Scientist: Which surface of the target does this antibody Fv cover?

Colleague: It lies across the strands of a BolA family transcriptional regulator from Alphaproteobacteria, and reaches the neighboring helices and loops. Every structure and binding effect we discuss comes from computation, with nothing measured at the bench.

Scientist: The target sequence is: MNRKAKITNILNENLDLYRCYVSDVSESHKGHSGYVKGEETHFEVFIISNDFENKNRLERHKMVNNFLKNEFLGSLHSITYKLMTVSESKKN

The starting design is: VH: EVKLEESGGGLVQPGGSMKLSCATSGFSFRLLLMDWVRQSPEKGLEWVAEILLKSTKGATYYAESVKGRFTISRDDSKRRVYLQMNTLRAEDTGIYYCTGAGVTDVPPLYWGQGTLVTVSA VL: DVVMTQTPLSLPVSLGNQASISCRSSQSLGDSFLYNLFHWYLQKPGQSPKLLIYKVSDRASGVPDRFSGSGSGTDFTLKISRVEAEDLGVYFCSQGKYAYLTFGSGTKLEIK

Backbone model:
């Protein structure tokens, strides 16, 4: 199972997801710190979940990072997050 | 293979009520995000309502044109989603589709065949 | 609310020629995460809509590589490099900025 699929499964198991998009953006980081050719080292993760209600941005990042902590033991270098409640996601 | 099948459409007079049903199979019911979308010659495809099946709280959302008149709901034991339509108007006439996707998929990925609702005196 | 404007509304094309359909959003999708929410659908005669292109440019399963999508900001394009008879139908763009679904008015592809 590739890292994109592992991350998606972990998030789906730990959060009550409204939306969850996991994108491997490693090739746009070629030549940067933590890039490893042929490995999934950099991700963008967009989550909409009401599990983020009453949590500030730092608390949301810590919560999600805690679910994914074992993935950072390997070659996973970074994840960029967008973490929203459903209410926040419906604002124009 | 995910299958969605709408039923319950027909002819109804203005001011009347109707309840649509969408049967789901071939996918875990709780992994679905379900929408009703309607189609008419005048307005094309128009989003109507949405329910999150993954959450046991079942958050619901409505288009402004139907808010207060329509109610989306679910029956997990029967693997069905419903659309209760009250105070029907001529402009509610159209083919009603249920649509679905997993929350990690690109919605709407699956469409039923549609059920025709005609609101006419 | 987001309004999706498609052009043209009717597109007559000869078999084998290229077709190009435009979709303009009333609000920018300038955030890269939002491009996950822009899609194209094809409704063949007598059928329900079916997903054709998702995430701006990714082909749905079974969609031939003669179909391609592109775009950014407010402007999105669907191209068919060599139109075939089976491509007949109405093409819809859709966007759900974060959560809500909105659809374009449709472009009817007609074979000359």
């Amino acid at each position: 199972m590739n890292r994109k699929a592992k991350i998606t499964n972990i998030l789906n198991e730990n959060l009550d997801l409204y939306r969850c998009y996991v994108s491997d953006v490693s090739e746009s980081h070629k030549g940067h710190s933590g890039y490893v050719k042929g490995e999934e080292t950099h991700f963008e993760v967009f989550i909409i979940s009401n599990d983020f209600e009453n949590k500030n941005r730092l608390e949301r990042h810590k919560m999600v990072n805690n679910f994914l902590k074992n993935e950072f033991l390997g070659s996973l270098h970074s994840i960029t997050y967008k973490l929203m409640t459903v209410s926040e996601s419906k604002k124009n | 293979e995910v299958k969605l099948e709408e039923s319950g459409g027909g002819l109804v007079q203005p001011g009347g009520s109707m309840k649509l049903s969408c049967a789901t199979s071939g996918f875990s019911f709780r992994l679905l995000l379900m929408d009703w979308v309607r189609q008419s010659p005048e307005k094309g495809l128009e989003w109507v309502a949405e329910i999150l099946l993954k959450s046991t709280k079942g958050a619901t959302y409505y288009a402004e044109s139907v808010k207060g008149r329509f109610t989306i709901s679910r029956d997990d034991s029967k693997r069905r989603v419903y659309l209760q339509m009250n105070t029907l108007r001529a402009e509610d006439t159209g083919i009603y589709y249920c649509t679905g996707a997993g929350v990690t998929d690109v919605p709407p990925l699956y469409w039923g065949q549609g059920t025709l609702v005609t609101v006419s005196a | 609310d987001v309004v999706m404007t498609q052009t043209p509304l009717s597109l007559p094309v000869s078999l084998g020629n290229q077709a190009s359909i435009s979709c303009r959003s009333s609000q920018s999708l300038g955030d890269s995460f939002l491009y996950n929410l822009f899609h194209w659908y094809l409704q063949k005669p007598g059928q329900s809509p079916k997903l054709l292109i998702y995430k701006v440019s990714d082909r749905a399963s079974g969609v031939p590589d003669r179909f391609s999508g592109s775009g950014s900001g407010t402007d999105f394009t669907l191209k068919i490099s060599r139109v075939e008879a089976e491509d007949l139908g109405v093409y819809f763009c859709s966007q759900g900025k974060y959560a809500y679904l909105t659809f374009g008015s449709g472009t009817k592809l007609e074979i000359k």

With each chain numbered sequentially, not by an antibody scheme, who meets whom?

Colleague: The heavy chain surrounds target Tyr18 and Arg19, with heavy Glu50 hydrogen bonding to the tyrosine and forming salt bridges with Arg19 and Lys90. Light Phe33 lies across target residues 44 to 46 and 80 to 82, while CDR-L3 meets the helix carrying target Ser89 and Lys90.

Scientist: What happens with heavy Val103→Pro and light Leu34→Asp together?

Colleague: This mutant is predicted to be beneficial, and both mutations carry forward. In CDR-H3, the proline keeps valine's contact with target Leu17 and the backbone hydrogen bond to Cys20, but loses Tyr18. In CDR-L1, the leucine has no lasting partner, whereas aspartate forms a salt bridge with target Lys82. Charge pairing or a stiffer loop could each help.

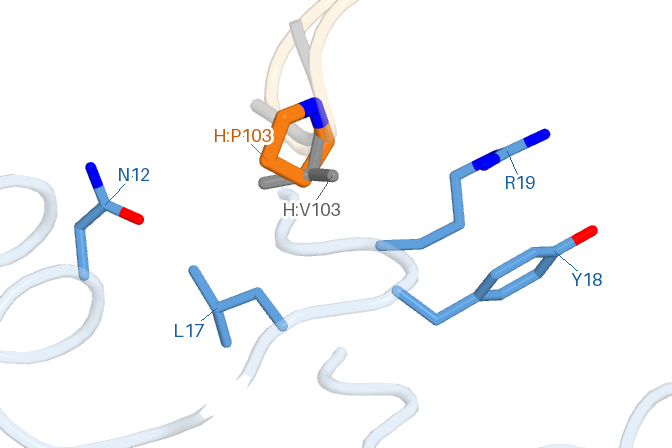
Heavy Val103→Pro near target Leu17, Tyr18 and Arg19, with the old side chain gray, the new one orange and target residues blue. Only one of the repeated predictions is pictured each time, with dashes for its possible hydrogen bonds; the description keeps to bonds found in a majority of the models.

Scientist: And heavy Asp105→Ile with light Lys55→Leu?

Colleague: Computed binding goes down sharply against the best design so far. The aspartate only grazes target Tyr21, and the lysine sits near the like charge of target Lys4, so both look dispensable. Yet with hydrophobic replacements the complex cannot be modelled reliably, leaving no trustworthy contacts to explain the drop.

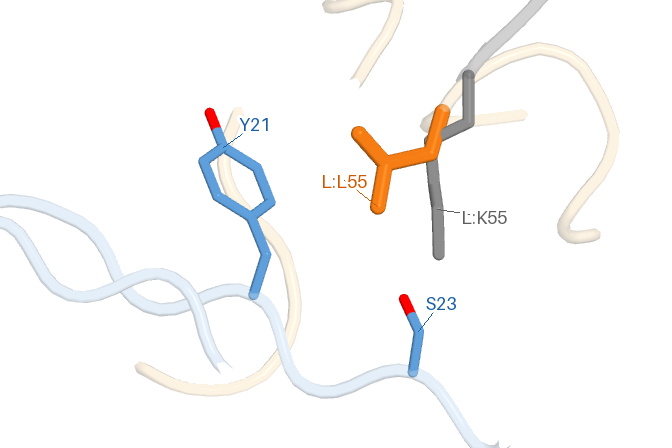
Light Lys55→Leu beside target Tyr21 and Ser23.

Scientist: What about light Tyr98→Thr?

Colleague: It is predicted to be neutral, so tyrosine stays. In the best design so far, this CDR-L3 residue only brushes the target from Ser89 to Asn92, and threonine brushes Ser89 and Lys90. The ring apparently contributes little.

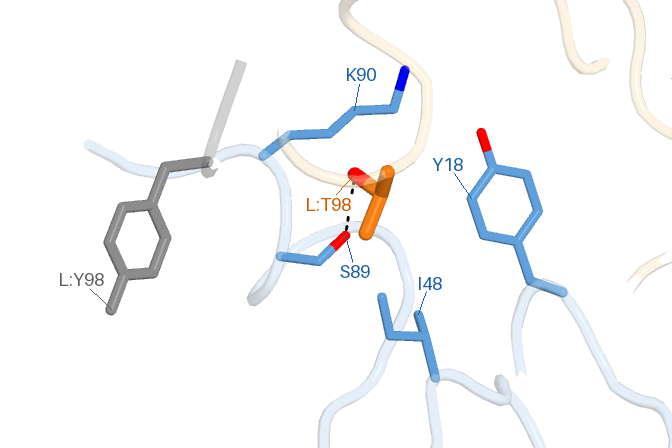
Light Tyr98→Thr near target Ser89 and Lys90, with the old binder overlaid on the new pose.

Scientist: How does its neighbor, light Ala99→Gly, fare?

Colleague: Computed binding goes up, and the glycine is kept. Alanine makes only glancing contact with target Ser89, Lys90 and Asn92. Glycine's backbone hydrogen bonds to the Ser89 backbone and to Lys90. Losing the methyl group probably lets the loop approach more closely or adopt a shape alanine disfavors.

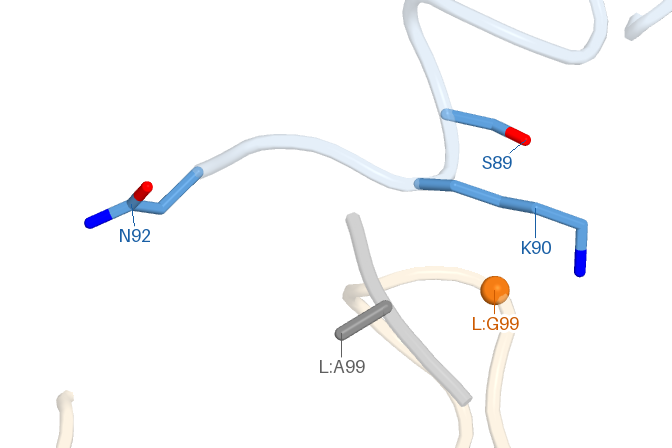
Light Ala99→Gly beside target Ser89, Lys90 and Asn92.

Scientist: What does light Leu37→Pro do?

Colleague: It is predicted to be strongly deleterious. Leucine rests against target Tyr21 and Phe46, while proline holds neither, and the antibody repositions. Light Tyr35 and Tyr98 pick up those rings, but CDR-L1 loses the links from light Ser32 to target Glu44, light Phe33 to Phe46, and light Asp34 to Lys82. Proline likely both removes a hydrophobic contact and distorts the loop.

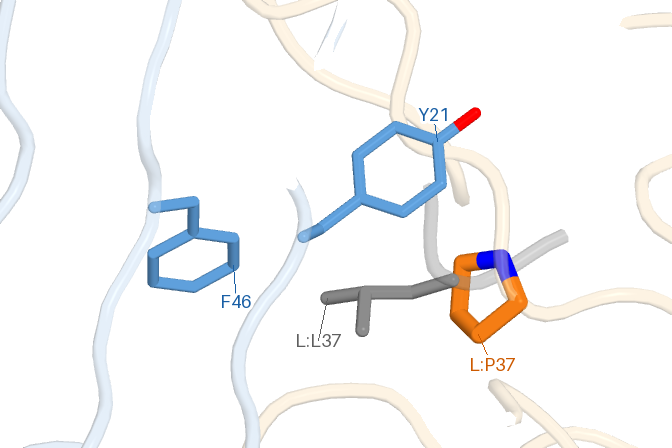
Light Leu37→Pro with target Tyr21 and Phe46.

Scientist: And heavy Lys57→Ser, in CDR-H2?

Colleague: That mutation is predicted to be beneficial and joins the best design so far. Lysine has no persistent contact, and serine just skims target Asn50. The larger change is next door, where heavy Thr56 now hydrogen bonds to the target Leu17 backbone and leans on Tyr18. The benefit may be indirect, with a smaller residue letting the loop settle.

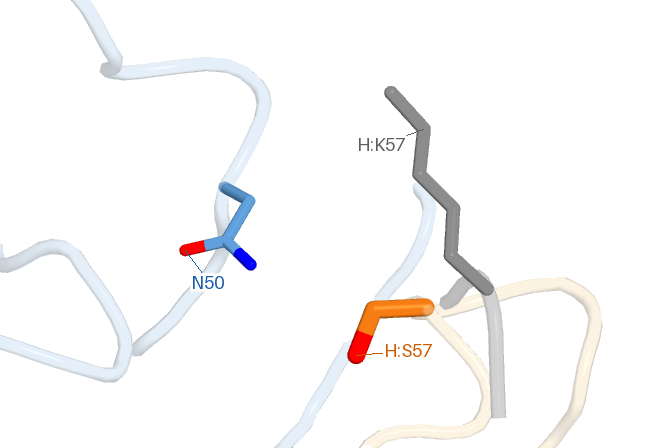
Heavy Lys57→Ser near target Asn50.

Scientist: Suppose we combine heavy Leu52→Val and light Ser32→Thr?

Colleague: Computed binding falls steeply. Leucine spans target Tyr18 and Val86, but the shorter valine reaches only Tyr18. Heavy Thr56 also trades its Leu17 and Tyr18 contacts for a hydrogen bond to target Asp16. Threonine at light 32 preserves the bond to target Glu44, so I suspect the heavy mutation, though the pair cannot prove it.

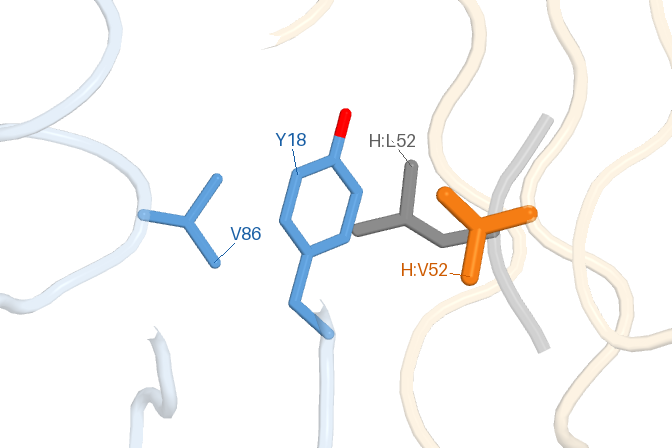
Heavy Leu52→Val with target Tyr18 and Val86.

Scientist: What about heavy Thr56→Leu?

Colleague: The predicted effect is neutral, and threonine remains. Leucine gives up the hydrogen bond to the target Leu17 backbone but lies against Asp16, Tyr18 and Asn50, while heavy Ser55 gains contact with Asp16. Wider packing seems to offset the lost bond.

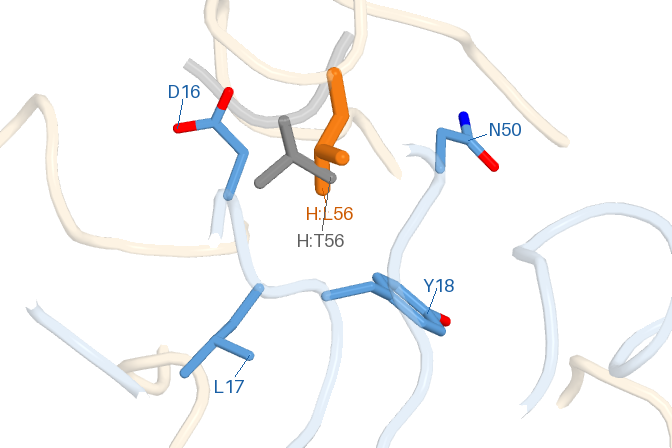
Heavy Thr56→Leu among target Asp16, Leu17, Tyr18 and Asn50.

Scientist: And heavy Leu33→Val with heavy Leu52→Tyr?

Colleague: Together they are predicted to be highly deleterious. Valine, in CDR-H1, keeps target Tyr18 and adds Arg19. Tyrosine keeps Tyr18 and hydrogen bonds to target Asp16 and the Leu17 backbone, but leaves Val86. Meanwhile heavy Thr56 loses its hold, and light Gly99 loses its bond to target Ser89. The new contacts may come at the expense of the surrounding fit.

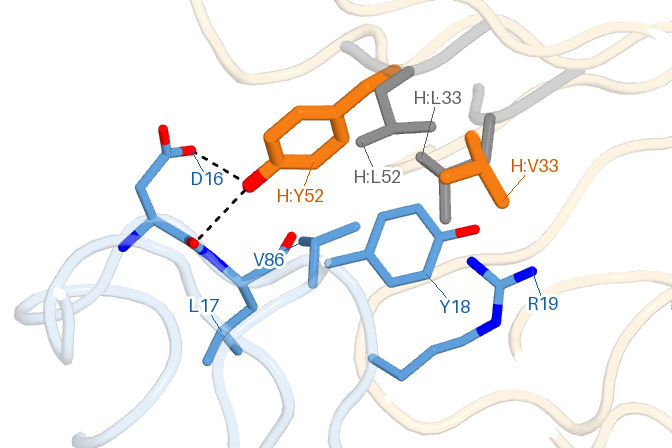
Heavy Leu52→Tyr and Leu33→Val with target Asp16, Leu17, Tyr18, Arg19 and Val86.

Scientist: How about heavy Leu52→Asn with light Phe33→Val?

Colleague: Computed binding goes down by a wide margin. Polar asparagine hardly reaches target Leu17 and Tyr18, and valine retains none of phenylalanine's broad contact across the strands. The antibody sits differently, with heavy Thr56 disengaged and light Lys97 near the like charge of target Lys82. Each chain loses hydrophobic packing, so either mutation could be responsible.

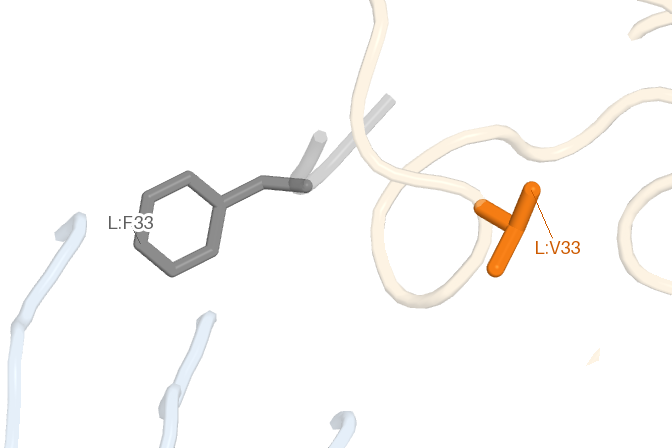
Light Phe33→Val, with the old binder overlaid on the new pose and no target residue near enough to draw.

Scientist: What comes of heavy Asp105→Met and light Asn36→Tyr?

Colleague: The pair is predicted to be strongly deleterious. Methionine, like aspartate, only grazes target Tyr21. Tyrosine keeps asparagine's contacts with target Tyr21 and Ser23 and adds Phe46 and a hydrogen bond to Glu44. Heavy Thr56 lets go of target Leu17 and Tyr18, but the local contacts don't explain the drop. Both mutants that make heavy 105 hydrophobic fare badly, though each carries another mutation.

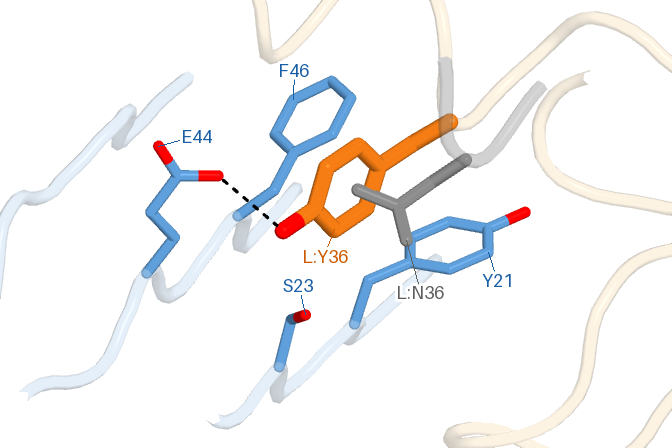
Light Asn36→Tyr with target Tyr21, Ser23, Glu44 and Phe46.

Scientist: And heavy Pro107→Ser with light Gly96→Arg?

Colleague: Computed binding goes up, and both enter the best design so far. Proline simply rests against target Arg19, whereas serine hydrogen bonds to it. Glycine has no regular partner, but arginine lies against that same Arg19 despite their like charges. The heavy Asp105 backbone also gains a bond to target Tyr21. Arginines can stack, and nearby heavy Glu50 may soften the repulsion, but neither mutation can be credited alone.

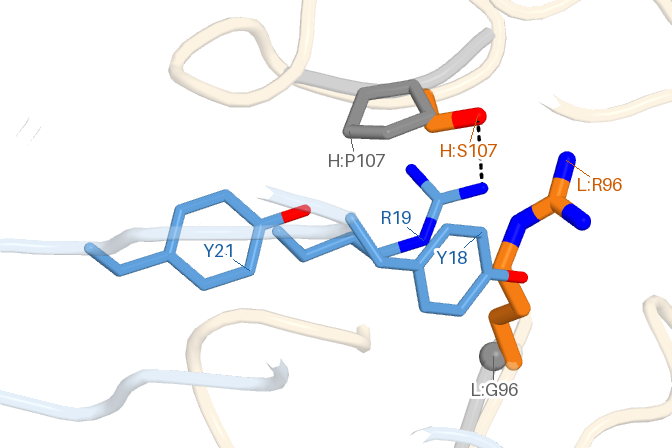
Heavy Pro107→Ser and light Gly96→Arg with target Tyr18, Arg19 and Tyr21.

Scientist: Does light Tyr100→Met change anything?

Colleague: Computed binding stays about level, so it is not adopted. Tyrosine makes marginal contact with target Lys90, and methionine has no stable partner. Light Tyr98 gains target Lys91, while the backbone bonds from heavy Asp105 to Tyr21 and light Gly99 to Lys90 disappear. This side chain seems peripheral.

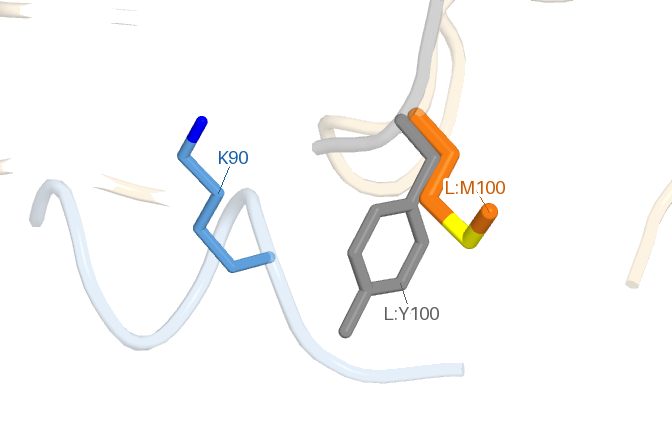
Light Tyr100→Met near target Lys90.

Scientist: What about heavy Ala101→Glu with light Tyr98→His?

Colleague: A large deleterious effect is predicted. Alanine, in CDR-H3, has no sustained contact, while glutamate forms a salt bridge with target Arg19. Histidine keeps tyrosine's contact with target Asn92 and adds hydrogen bonds to it and the Lys91 backbone. Heavy Asp105 loses its bond to target Tyr21, but otherwise the contacts look favorable and don't account for the result.

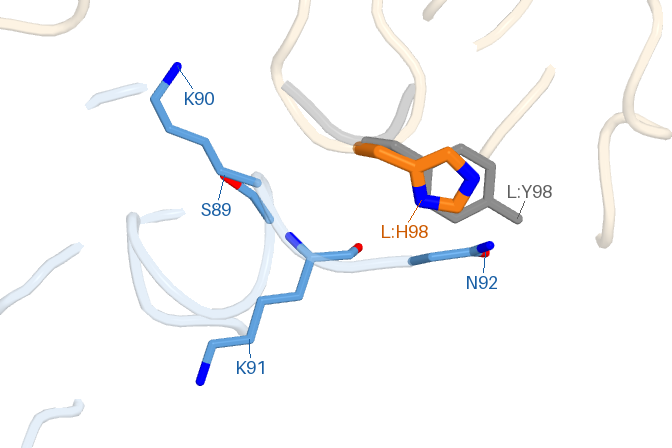
Light Tyr98→His beside target Ser89, Lys90, Lys91 and Asn92.

Scientist: And heavy Ala101→Glu alone?

Colleague: Computed binding again goes far down, so this mutation could explain the pair's decline. Here glutamate finds no lasting partner, the binding orientation changes, and heavy Thr56 and Asp105 lose their bonds to the target. With or without a salt bridge, a larger charged residue probably disturbs CDR-H3.

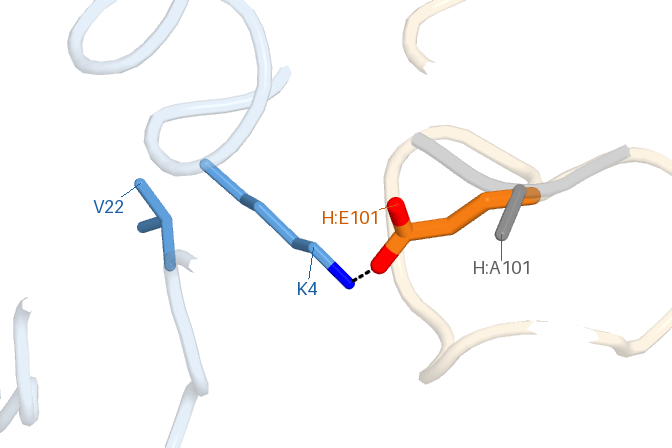
Heavy Ala101→Glu near target Lys4 and Val22, with the old binder overlaid on the new pose.

Scientist: How does light Tyr98→Trp do?

Colleague: It is predicted to be neutral, and tyrosine is retained. Both rings rest on target Asn92. As with threonine, changing the size here seems to matter little.

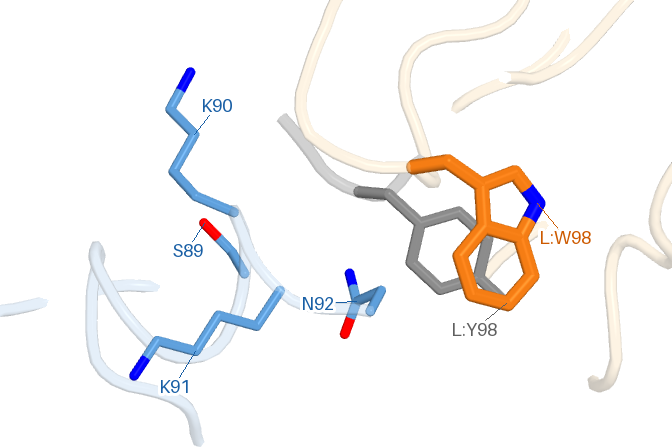
Light Tyr98→Trp beside target Ser89, Lys90, Lys91 and Asn92.

Scientist: Which design is best overall?

Colleague: The one carrying heavy Lys57→Ser, Val103→Pro and Pro107→Ser, with light Leu34→Asp, Gly96→Arg and Ala99→Gly. Its computed binding is far above that of the start, and its interface is modelled with confidence.

Its sequence is: VH: EVKLEESGGGLVQPGGSMKLSCATSGFSFRLLLMDWVRQSPEKGLEWVAEILLKSTSGATYYAESVKGRFTISRDDSKRRVYLQMNTLRAEDTGIYYCTGAGPTDVSPLYWGQGTLVTVSA VL: DVVMTQTPLSLPVSLGNQASISCRSSQSLGDSFDYNLFHWYLQKPGQSPKLLIYKVSDRASGVPDRFSGSGSGTDFTLKISRVEAEDLGVYFCSQRKYGYLTFGSGTKLEIK

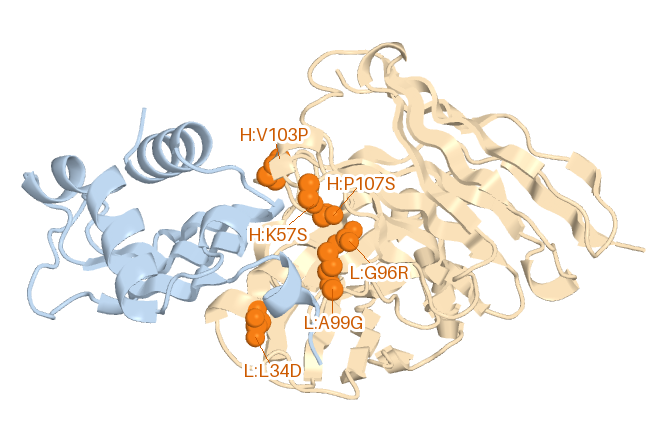
The final complex, with the target pale blue, the binder pale orange and side chains that differ from the start as orange spheres.

Scientist: So what does this target want from a binder?

Colleague: The predictions favor hydrophobic cover on both sides: leucine at heavy 52 for target Tyr18 and Val86, and phenylalanine at light 33 and leucine at light 37 around target Phe46. Of these, only light 37 is mutated alone. Polar partners complete the fit, with light Asp31 and Asp34 at target Lys82, and heavy Glu50 and Ser107 at target Arg19, alongside light Arg96. Heavy Pro103 and light Gly99 supply backbone hydrogen bonds, and serine at heavy 57 appears to help CDR-H2 settle.

Light 98, light 100 and heavy 56 tolerate the single mutations tried, without gain. The predictions disfavor proline at light 37, glutamate at heavy 101 and, less certainly, replacing heavy Leu52 or making heavy Asp105 hydrophobic. They also warn against adding contacts that unseat the neighboring loops.